The target is a bacterial protein containing a FeoA-like domain, a small fold associated with ferrous iron transport. The site of interest spans several strands, a glycine-containing turn and two helices.

Target sequence: MMPLTMAKAGETVTVRKISGKDDVRQHLAELGFVVDSAVTVVSEIGGNLIVQVKDSRIALDKTMANRIMI

The binder is an antibody Fv, with VH and VL each numbered sequentially. Starting sequences: VH: QVQLVQSGAEVKKPGSSVKVSCKASGGSLIDHPVSWVRQAPGQGLEYLGWINVFFESTKYNEKFKGRVTITADKSTSTAYMELSSLRSEDTAVYYCARYDIDEDGFDISFYWGQGTMVTVSS VL: DVVMTQSPLSLPVTLGQPASISCRSSQSLLSSNGNTLLYWFQQRPGQSPRRLIYKVSNRDSGVPDRFSGSGSGTDFTLKISRVEAEDVGVYYCMQMLQEITTFGQGTKLEIK

Predicted starting complex, target first:
């Protein structure tokens, strides 16, 4: 199990776990980051991961991306 | 196409603060970070920091030691940069900027606002 | 912080001749995801900066093919094969590997 920050551009991965029990977990869930959801890493720029989840493109900083285990 | 429209020029005294706005026209700022960069007259580009509007998370260049505060309003697609304890050395054009990625995930653009001249003088 | 160092800082060029600008970074700009996050910007007199090259060698839309970027690791080059009058301005390299991005000092291109 590894954090989303370890995925390569173009990879589609499956969310296995979202760490933490705070507001960040809830915000991630609202965007579609839940267990078993598919996430595609689109690119990395300025220390942010750009990902596709559902029909949305989302910029995740390293703190947010590290909470998503794949 | 998205355009970044900034607030107008300002003249400030040393020790005061300035707040520059940056509004997206024809689009939204919520999906990707908004960055702030400045350029003193005849000088190069200097990065101030960024905000992710949705998460309200920020990062700042340590050079400014807490003098810079970057905020945003999701409902108006507007980002703000506030610089406090102004000095004459803070005289510069201040730019907001962001990048955009197309539906296929390719890095397609880096948009800059028109710039806001801030002059600090006695 | 990643230090970006450009050379030359002033570049007078005869119209129609080639130009070459060097940019060196204090550390590799290769991300863990396999991209090298080095960018080139042009700032014409009185204008906001405009992106020319993203990720080392990819020309932005509307950028003439006389502009090319190359390099790897810590050494990067912007080339203009035949300088035109509209190319006058200042050129900056920029790294986007770190959350706080940094720019080279700029290279002022002038027609002599």
């Amino acid at each position: 199990m590894m954090p989303l920050t370890m995925a390569k551009a173009g990879e589609t991965v499956t969310v296995r776990k979202i760490s933490g029990k705070d507001d960040v977990r809830q915000h991630l869930a609202e965007l579609g980051f839940v267990v078993d959801s598919a996430v595609t890493v689109v690119s990395e720029i300025g220390g942010n991961l750009i990902v596709q989840v559902k029909d949305s493109r989302i910029a995740l900083d390293k703190t947010m991306a590290n909470r998503i285990m794949i | 196409q998205v355009q970044l429209v900034q607030s107008g020029a300002e003249v400030k005294k040393p020790g005061s603060s300035v707040k520059v706005s940056c509004k997206a026209s024809g689009g939204s700022l919520i999906d990707h970070p908004v960055s702030w960069v400045r350029q003193a007259p005849g000088q190069g580009l200097e990065y101030l920091g960024w905000i992710n509007v949705f998460f309200e998370s920020t990062k700042y260049n340590e050079k400014f030691k807490g003098r810079v505060t970057i905020t945003a309003d999701k409902s108006t697609s507007t980002a703000y940069m506030e610089l406090s304890s102004l000095r004459s050395e803070d005289t510069a054009v201040y730019y907001c900027a962001r990048y955009d990625i197309d539906e296929d995930g390719f890095d397609i653009s880096f948009y800059w606002g028109q710039g806001t001249m801030v002059t600090v003088s006695s | 912080d990643v230090v970006m160092t450009q050379s030359p800082l002033s570049l007078p060029v005869t119209l129609g001749q080639p130009a070459s600008i060097s940019c060196r970074s204090s550390q590799s700009l290769l991300s863990s995801n396999g991209n090298t996050l080095l960018y080139w910007f042009q700032q014409r007199p009185g204008q906001s900066p405009r992106r020319l090259i993203y990720k080392v060698s990819n020309r932005d839309s509307g950028v003439p093919d006389r502009f090319s970027g190359s390099g790897s690791g810590t050494d990067f080059t912007l080339k203009i094969s035949r300088v035109e009058a509209e190319d006058v301005g200042v050129y900056y390299c920029m790294q986007m590997l770190q959350e706080i991005t940094t720019f080279g000092q700029g290279t002022k291109l002038e027609i002599k």

All structures here are computed, and each ranking reflects a predicted interface, not a measured affinity. Every mutant is built on and compared with the parent, the best design so far. The first parent is the starting design, which has no reliable placement on the target.

## Mutant 1

What does VH Asn52→Phe + VH Asp104→Trp + VL Glu99→Tyr do, exchanging three polar residues with unknown contacts for aromatics?

Result: It ranks lower. The antibody remains unplaced, so contacts cannot explain why.

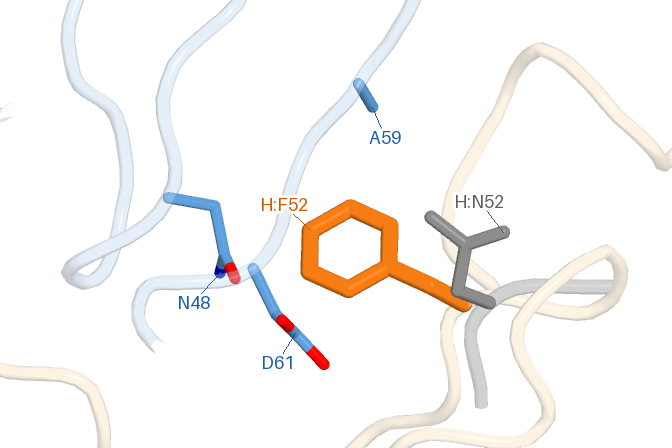
VH Asn52→Phe near target Asn48, Ala59 and Asp61, with the old side chain gray, the new one orange and target residues blue. In every panel, a dashed line is a polar contact in that particular model; the discussion ignores those that don't recur across predictions.

## Mutant 2

How does VH Asp104→Trp + VH Asp107→Tyr + VL Met96→Leu fare, again with the old contacts unknown?

Result: A predicted loss, with no dependable structure to interpret.

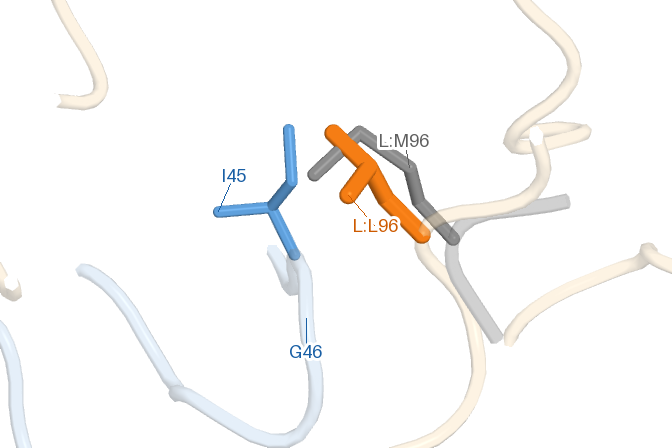
VL Met96→Leu near target Ile45 and Gly46.

## Mutant 3

What follows from VH Ser57→Thr + VH Tyr99→Gln + VL Ser31→Asn in the same unplaced parent?

Result: It ranks higher and becomes the parent, now with a defined pose. VH Thr57 hydrogen-bonds to target Asp61 and rests against Thr63, VL Asn31 bonds to the target's Glu44 backbone, and VH Gln99 grazes target Asn48. These polar contacts probably help orient the antibody.

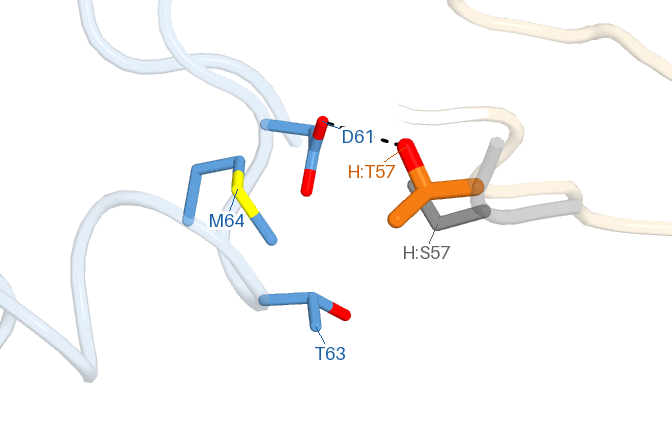
VH Ser57→Thr near target Asp61, Thr63 and Met64, with the old binder overlaid on the new pose.

## Mutant 4

VH Asn52 skims target Asp61, while VH Asp102 has no consistent contact. What does VH Asn52→Gln + VH Asp102→Ser bring?

Result: A predicted gain, and both replacements are kept. VH Gln52 lies against target Asp61 and hydrogen-bonds to the Ala59 backbone, plausibly thanks to its extra methylene. VH Ser102 makes no lasting contact, though removing a charge may matter.

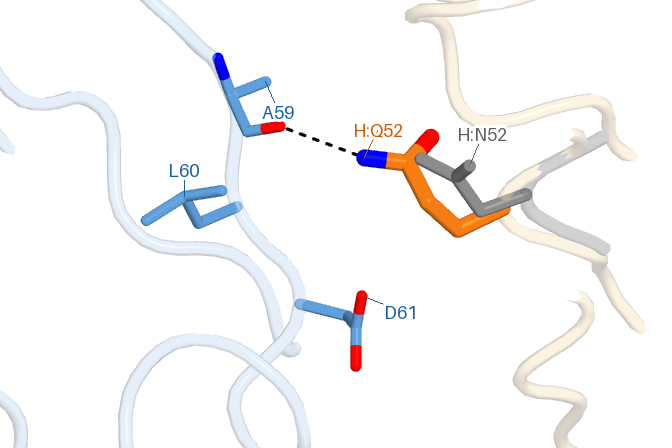
VH Asn52→Gln near target Ala59, Leu60 and Asp61.

## Mutant 5

VH Gln52, VH Thr57 and VL Asn31 hydrogen-bond to target Ala59, Asp61 and Glu44, respectively. What happens with VH Gln52→Asn + VH Thr57→Ser + VL Asn31→Ser?

Result: It ranks far lower. Both bonds to the target backbone disappear, and VH Ser57 keeps its bond but loses the packing against target Asp61 and Thr63. Side-chain reach and threonine's methyl group probably matter, in unknown proportions.

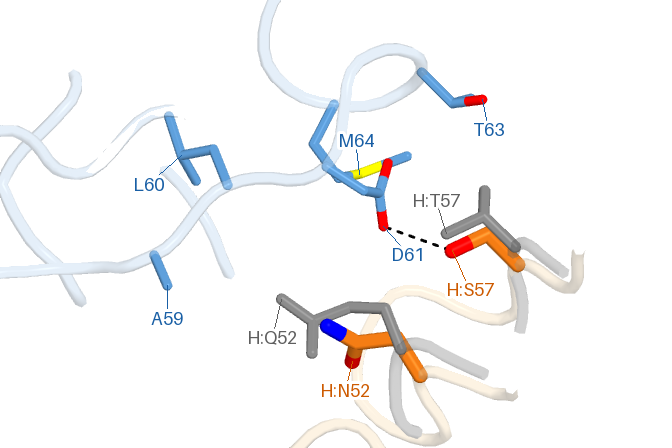
VH Thr57→Ser + VH Gln52→Asn near target Ala59, Asp61 and Thr63.

## Mutant 6

VH Phe55 nestles among target Val24, His27, Leu28, Leu60 and Met64. VH Asp104 brushes target Arg57, and VH Phe106 meets target Val42 while its backbone bonds to Ser43. What about VH Phe55→Val + VH Asp104→Gln + VH Phe106→Met?

Result: A large predicted loss. VH Val55 reaches only target Val24 and Met64, the other two new residues make glancing contacts, and VH Thr57 loses its packing. Valine may be too small for this hydrophobic patch.

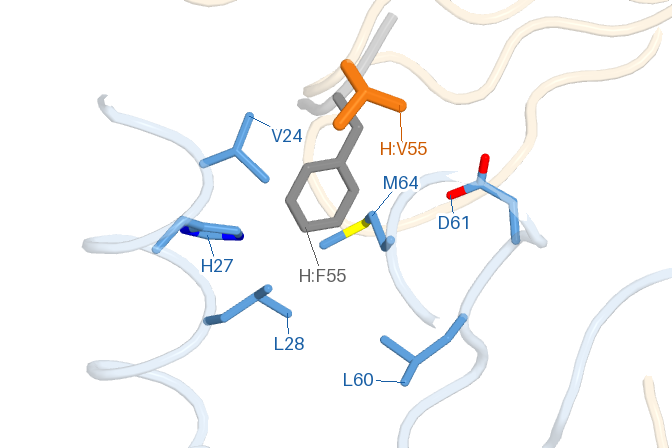
VH Phe55→Val near target Val24, His27, Leu28, Leu60 and Met64.

## Mutant 7

With VH Phe106 against target Val42 and Ser43, and VL Leu97 lacking a regular partner, how does VH Phe106→Leu + VL Leu97→Val compare?

Result: The ranking is essentially unchanged, and the parent stays. VH Leu106 only skims target Val42, Ser43 and Ile45. VH Phe55 picks up target Leu31, while VH Thr57 leaves target Thr63. The ring at VH 106 seems dispensable.

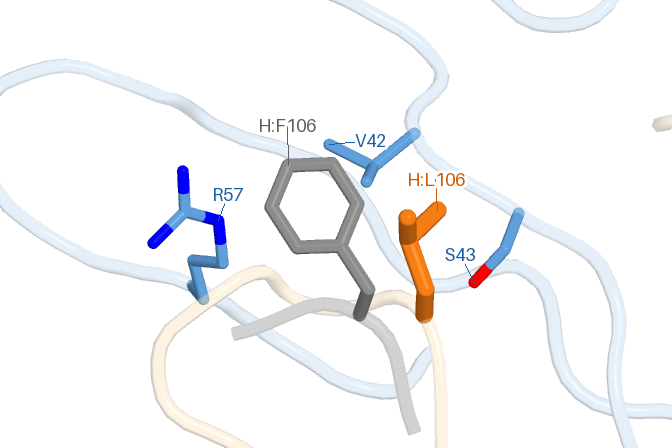
VH Phe106→Leu near target Val42, Ser43 and Arg57.

## Mutant 8

VH Phe54 leans on target Asp23 and His27, while VH Asp107 and VL Leu37 contact target Ile45. Where does VH Phe54→Tyr + VH Asp107→Asn + VL Leu37→Arg rank?

Result: Far lower, with no reliable pose. Placing charged arginine beside the target's nonpolar Ile45 is one possible cause.

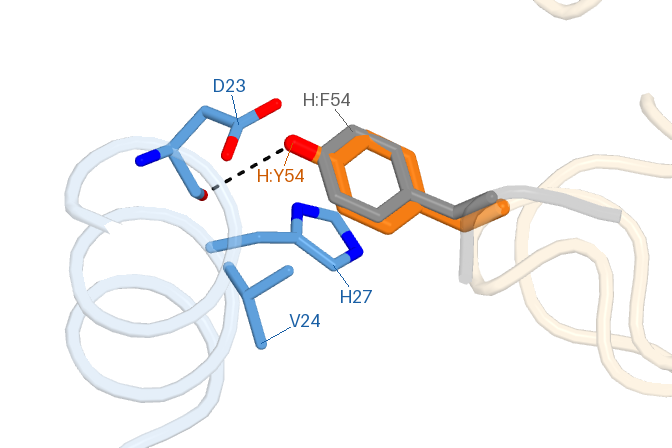
VH Phe54→Tyr near target Asp23, Val24 and His27.

## Mutant 9

VH Asp31, Gln52 and Phe106 hydrogen-bond to target His27, Ala59 and Ser43, respectively, and VL Glu99 touches target Gly47. What comes of VH Asp31→Ile + VH Gln52→Ile + VH Phe106→Gln + VL Glu99→Leu?

Result: It ranks about level and is not kept. Those three bonds go, but VH Gln106 bonds to the target's Val42 backbone, and VH Trp50 and Phe55 gain target Asn48 and Leu31, respectively. VH Ile52 and VL Leu99 preserve their positions' packing. The changes may cancel out.

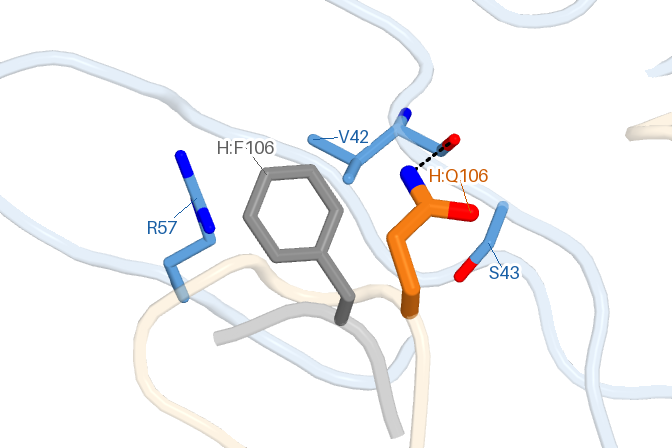
VH Phe106→Gln near target Val42, Ser43 and Arg57.

## Mutant 10

VH Pro33 rests on target Ala59, VH Thr58 has no stable contact, VH Phe106 meets target Val42 and Ser43, and VL Gln98 grazes target Gly46 and Gly47. What does VH Pro33→Gly + VH Thr58→Ala + VH Phe106→Leu + VL Gln98→Gly do?

Result: It ranks higher and is the new parent. The new residues contact the target lightly at most. However, VH Trp50 settles against target Gly47 and Asn48, and VH Gln52 switches its hydrogen bond from target Ala59 to Asn48, while VH Thr57 and Ile101 shed some packing. Smaller residues may let the antibody resettle around the turn.

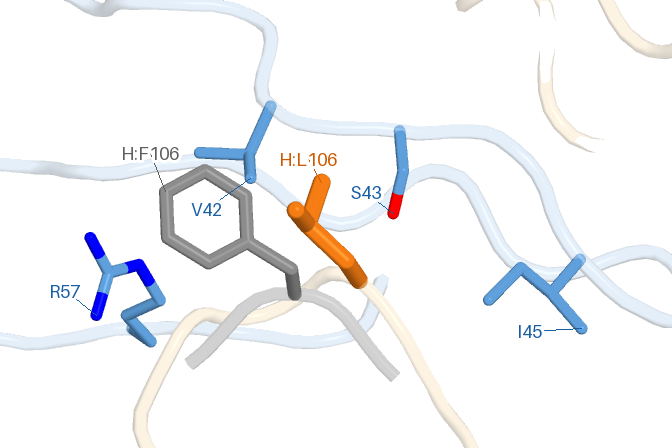
VH Phe106→Leu near target Val42, Ser43 and Ile45.

## Mutant 11

VH Trp50 covers target Gly47, Asn48 and Asp61, and VH Phe55 occupies the hydrophobic patch. VH Ile108 contacts target Ile45, Asn48 and Ile50, and VL Asn31 bonds to target Glu44. How does VH Trp50→Ser + VH Phe55→Tyr + VH Ile108→Leu + VL Asn31→His fare?

Result: The predicted loss is large, and the pose becomes uncertain. Removing the indole or pushing a hydroxyl among leucines could be responsible, but neither is tested alone.

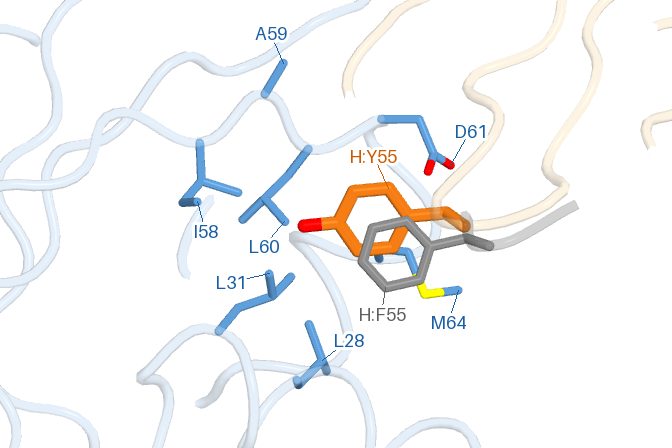
VH Phe55→Tyr, overlaid on the parent's pose, near target Leu28, Leu31, Leu60 and Met64.

## Mutant 12

VH Ile108 sits against target Ile45, Asn48 and Ile50, while VL Gly98 and Glu99 border the target's glycine turn. What about VH Ile108→Leu + VL Gly98→Arg + VL Glu99→Leu?

Result: It ranks far lower and cannot be reliably placed. Since mutant 9 tolerates VL Leu99, the likelier causes are arginine crowding the turn or altered branching at VH 108.

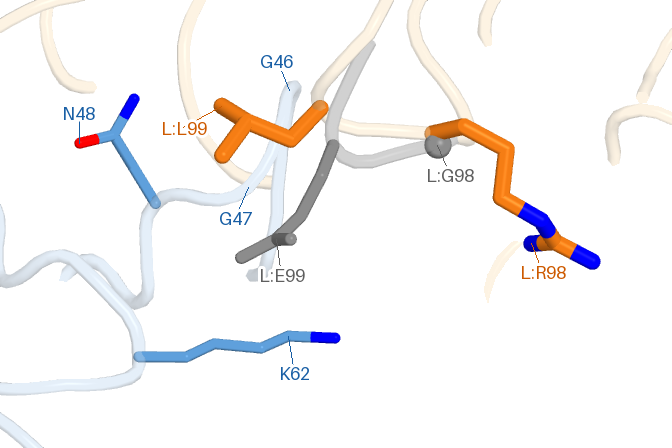
VL Glu99→Leu + VL Gly98→Arg, overlaid on the parent's pose, near target Gly46, Gly47 and Lys62.

## Mutant 13

VH Phe54 now contacts target His27 and Leu31, and VH Ile101 target Ile50 and Ala59. VL Leu37 and Glu99 touch target Ile45 and Gly47, respectively. What follows from VH Phe54→Leu + VH Ile101→Arg + VL Leu37→Trp + VL Glu99→Arg?

Result: A large predicted loss, leaving no trustworthy pose. Added charge and bulk may fit poorly against these largely nonpolar surfaces.

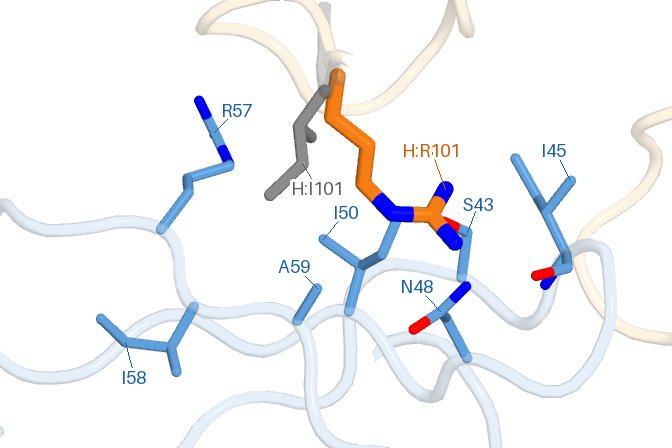
VH Ile101→Arg, overlaid on the parent's pose, near target Ile50, Arg57 and Ala59.

## Mutant 14

What does VH Asp31→Asn + VH Phe110→Leu + VL Thr101→Ser do, at positions with no persistent target contact in this parent?

Result: It ranks higher, and all three carry forward. They still make no lasting contact. Elsewhere, VH Phe55 and Thr57 regain packing against target His27 and Asp61, respectively, while VH Lys59 loses its salt bridge to target Asp61. The benefit is presumably indirect.

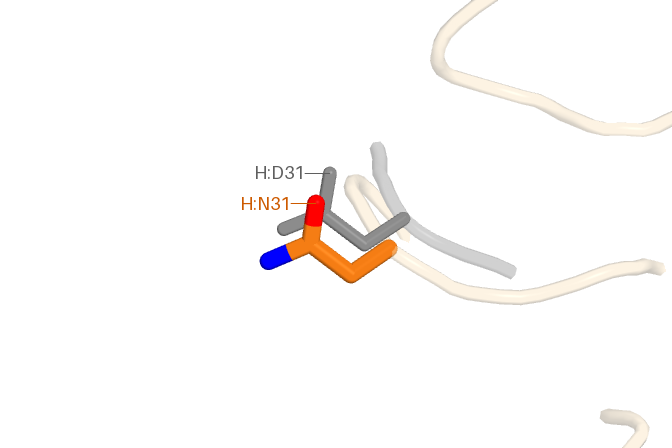
VH Asp31→Asn, with no target residue near enough to show.

## Mutant 15

The backbone of VH Gly105 bonds to target Ser43, and VH Leu106 brushes target Val42, Ser43 and Ile45. How does VH Gly105→Tyr + VH Leu106→Thr compare?

Result: It ranks lower. VH Tyr105 keeps the bond and spreads over target Val42, Ile50, Val51, Gln52 and Arg57, while VH Thr106 stays peripheral. But VH Thr57 loses its packing, and VH Glu103 its backbone bond to target Arg57. These losses may outweigh the added contacts.

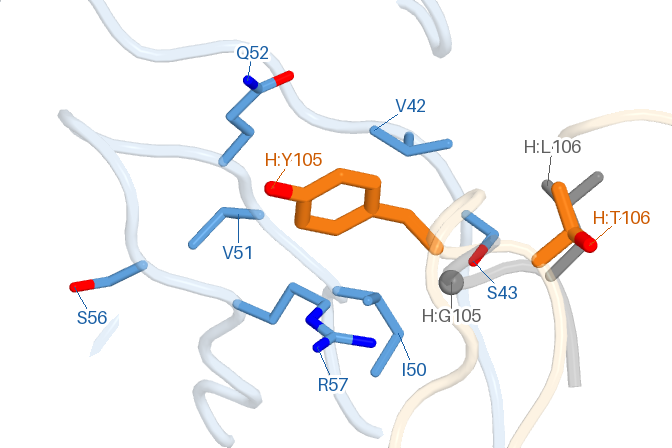
VH Gly105→Tyr + VH Leu106→Thr near target Val42, Ser43, Ile50 and Arg57.

## What does this target want from a binder?

The best design is mutant 14, which also carries the replacements of mutants 3, 4 and 10. It ranks far higher than the start and has a confidently predicted interface.

Its sequences: VH: QVQLVQSGAEVKKPGSSVKVSCKASGGSLINHGVSWVRQAPGQGLEYLGWIQVFFETAKYNEKFKGRVTITADKSTSTAYMELSSLRSEDTAVYYCARQDISEDGLDISLYWGQGTMVTVSS VL: DVVMTQSPLSLPVTLGQPASISCRSSQSLLNSNGNTLLYWFQQRPGQSPRRLIYKVSNRDSGVPDRFSGSGSGTDFTLKISRVEAEDVGVYYCMQMLGEISTFGQGTKLEIK

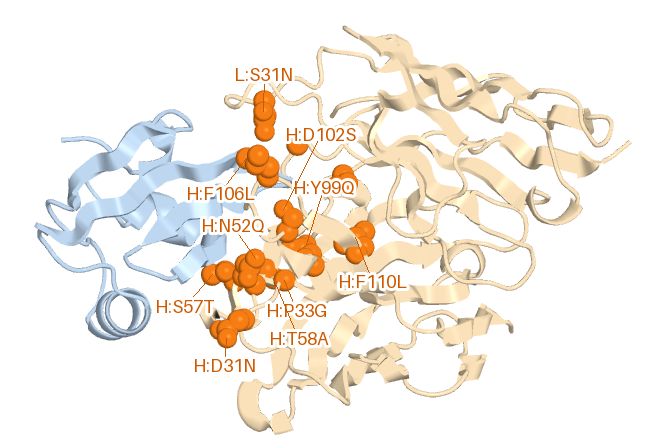
The final complex, with the target pale blue, the binder pale orange and side chains that differ from the start as orange spheres.

The predictions favor nonpolar cover for two areas. Phenylalanines at VH 54 and 55 meet the helical patch around target His27 and Leu31, while aliphatic VH Ile101, VH Ile108 and VL Leu37 cover the strands around target Ile45 and Ile50. VH Trp50 and VL Met96 fit against the adjoining turn.

They also favor neutral polar side chains with enough reach to hydrogen-bond: VH Gln52 and Gln99 to target Asn48, VH Thr57 to target Asp61, and VL Asn31 to the target's Glu44 backbone. VH 106 appears more forgiving.

Because replacements come in groups, what to avoid is inferred: shrinking the aromatic anchors, shortening the hydrogen-bonding side chains, placing arginine against the nonpolar strands or glycine turn, and adding bulk at VH 105 at the expense of existing contacts.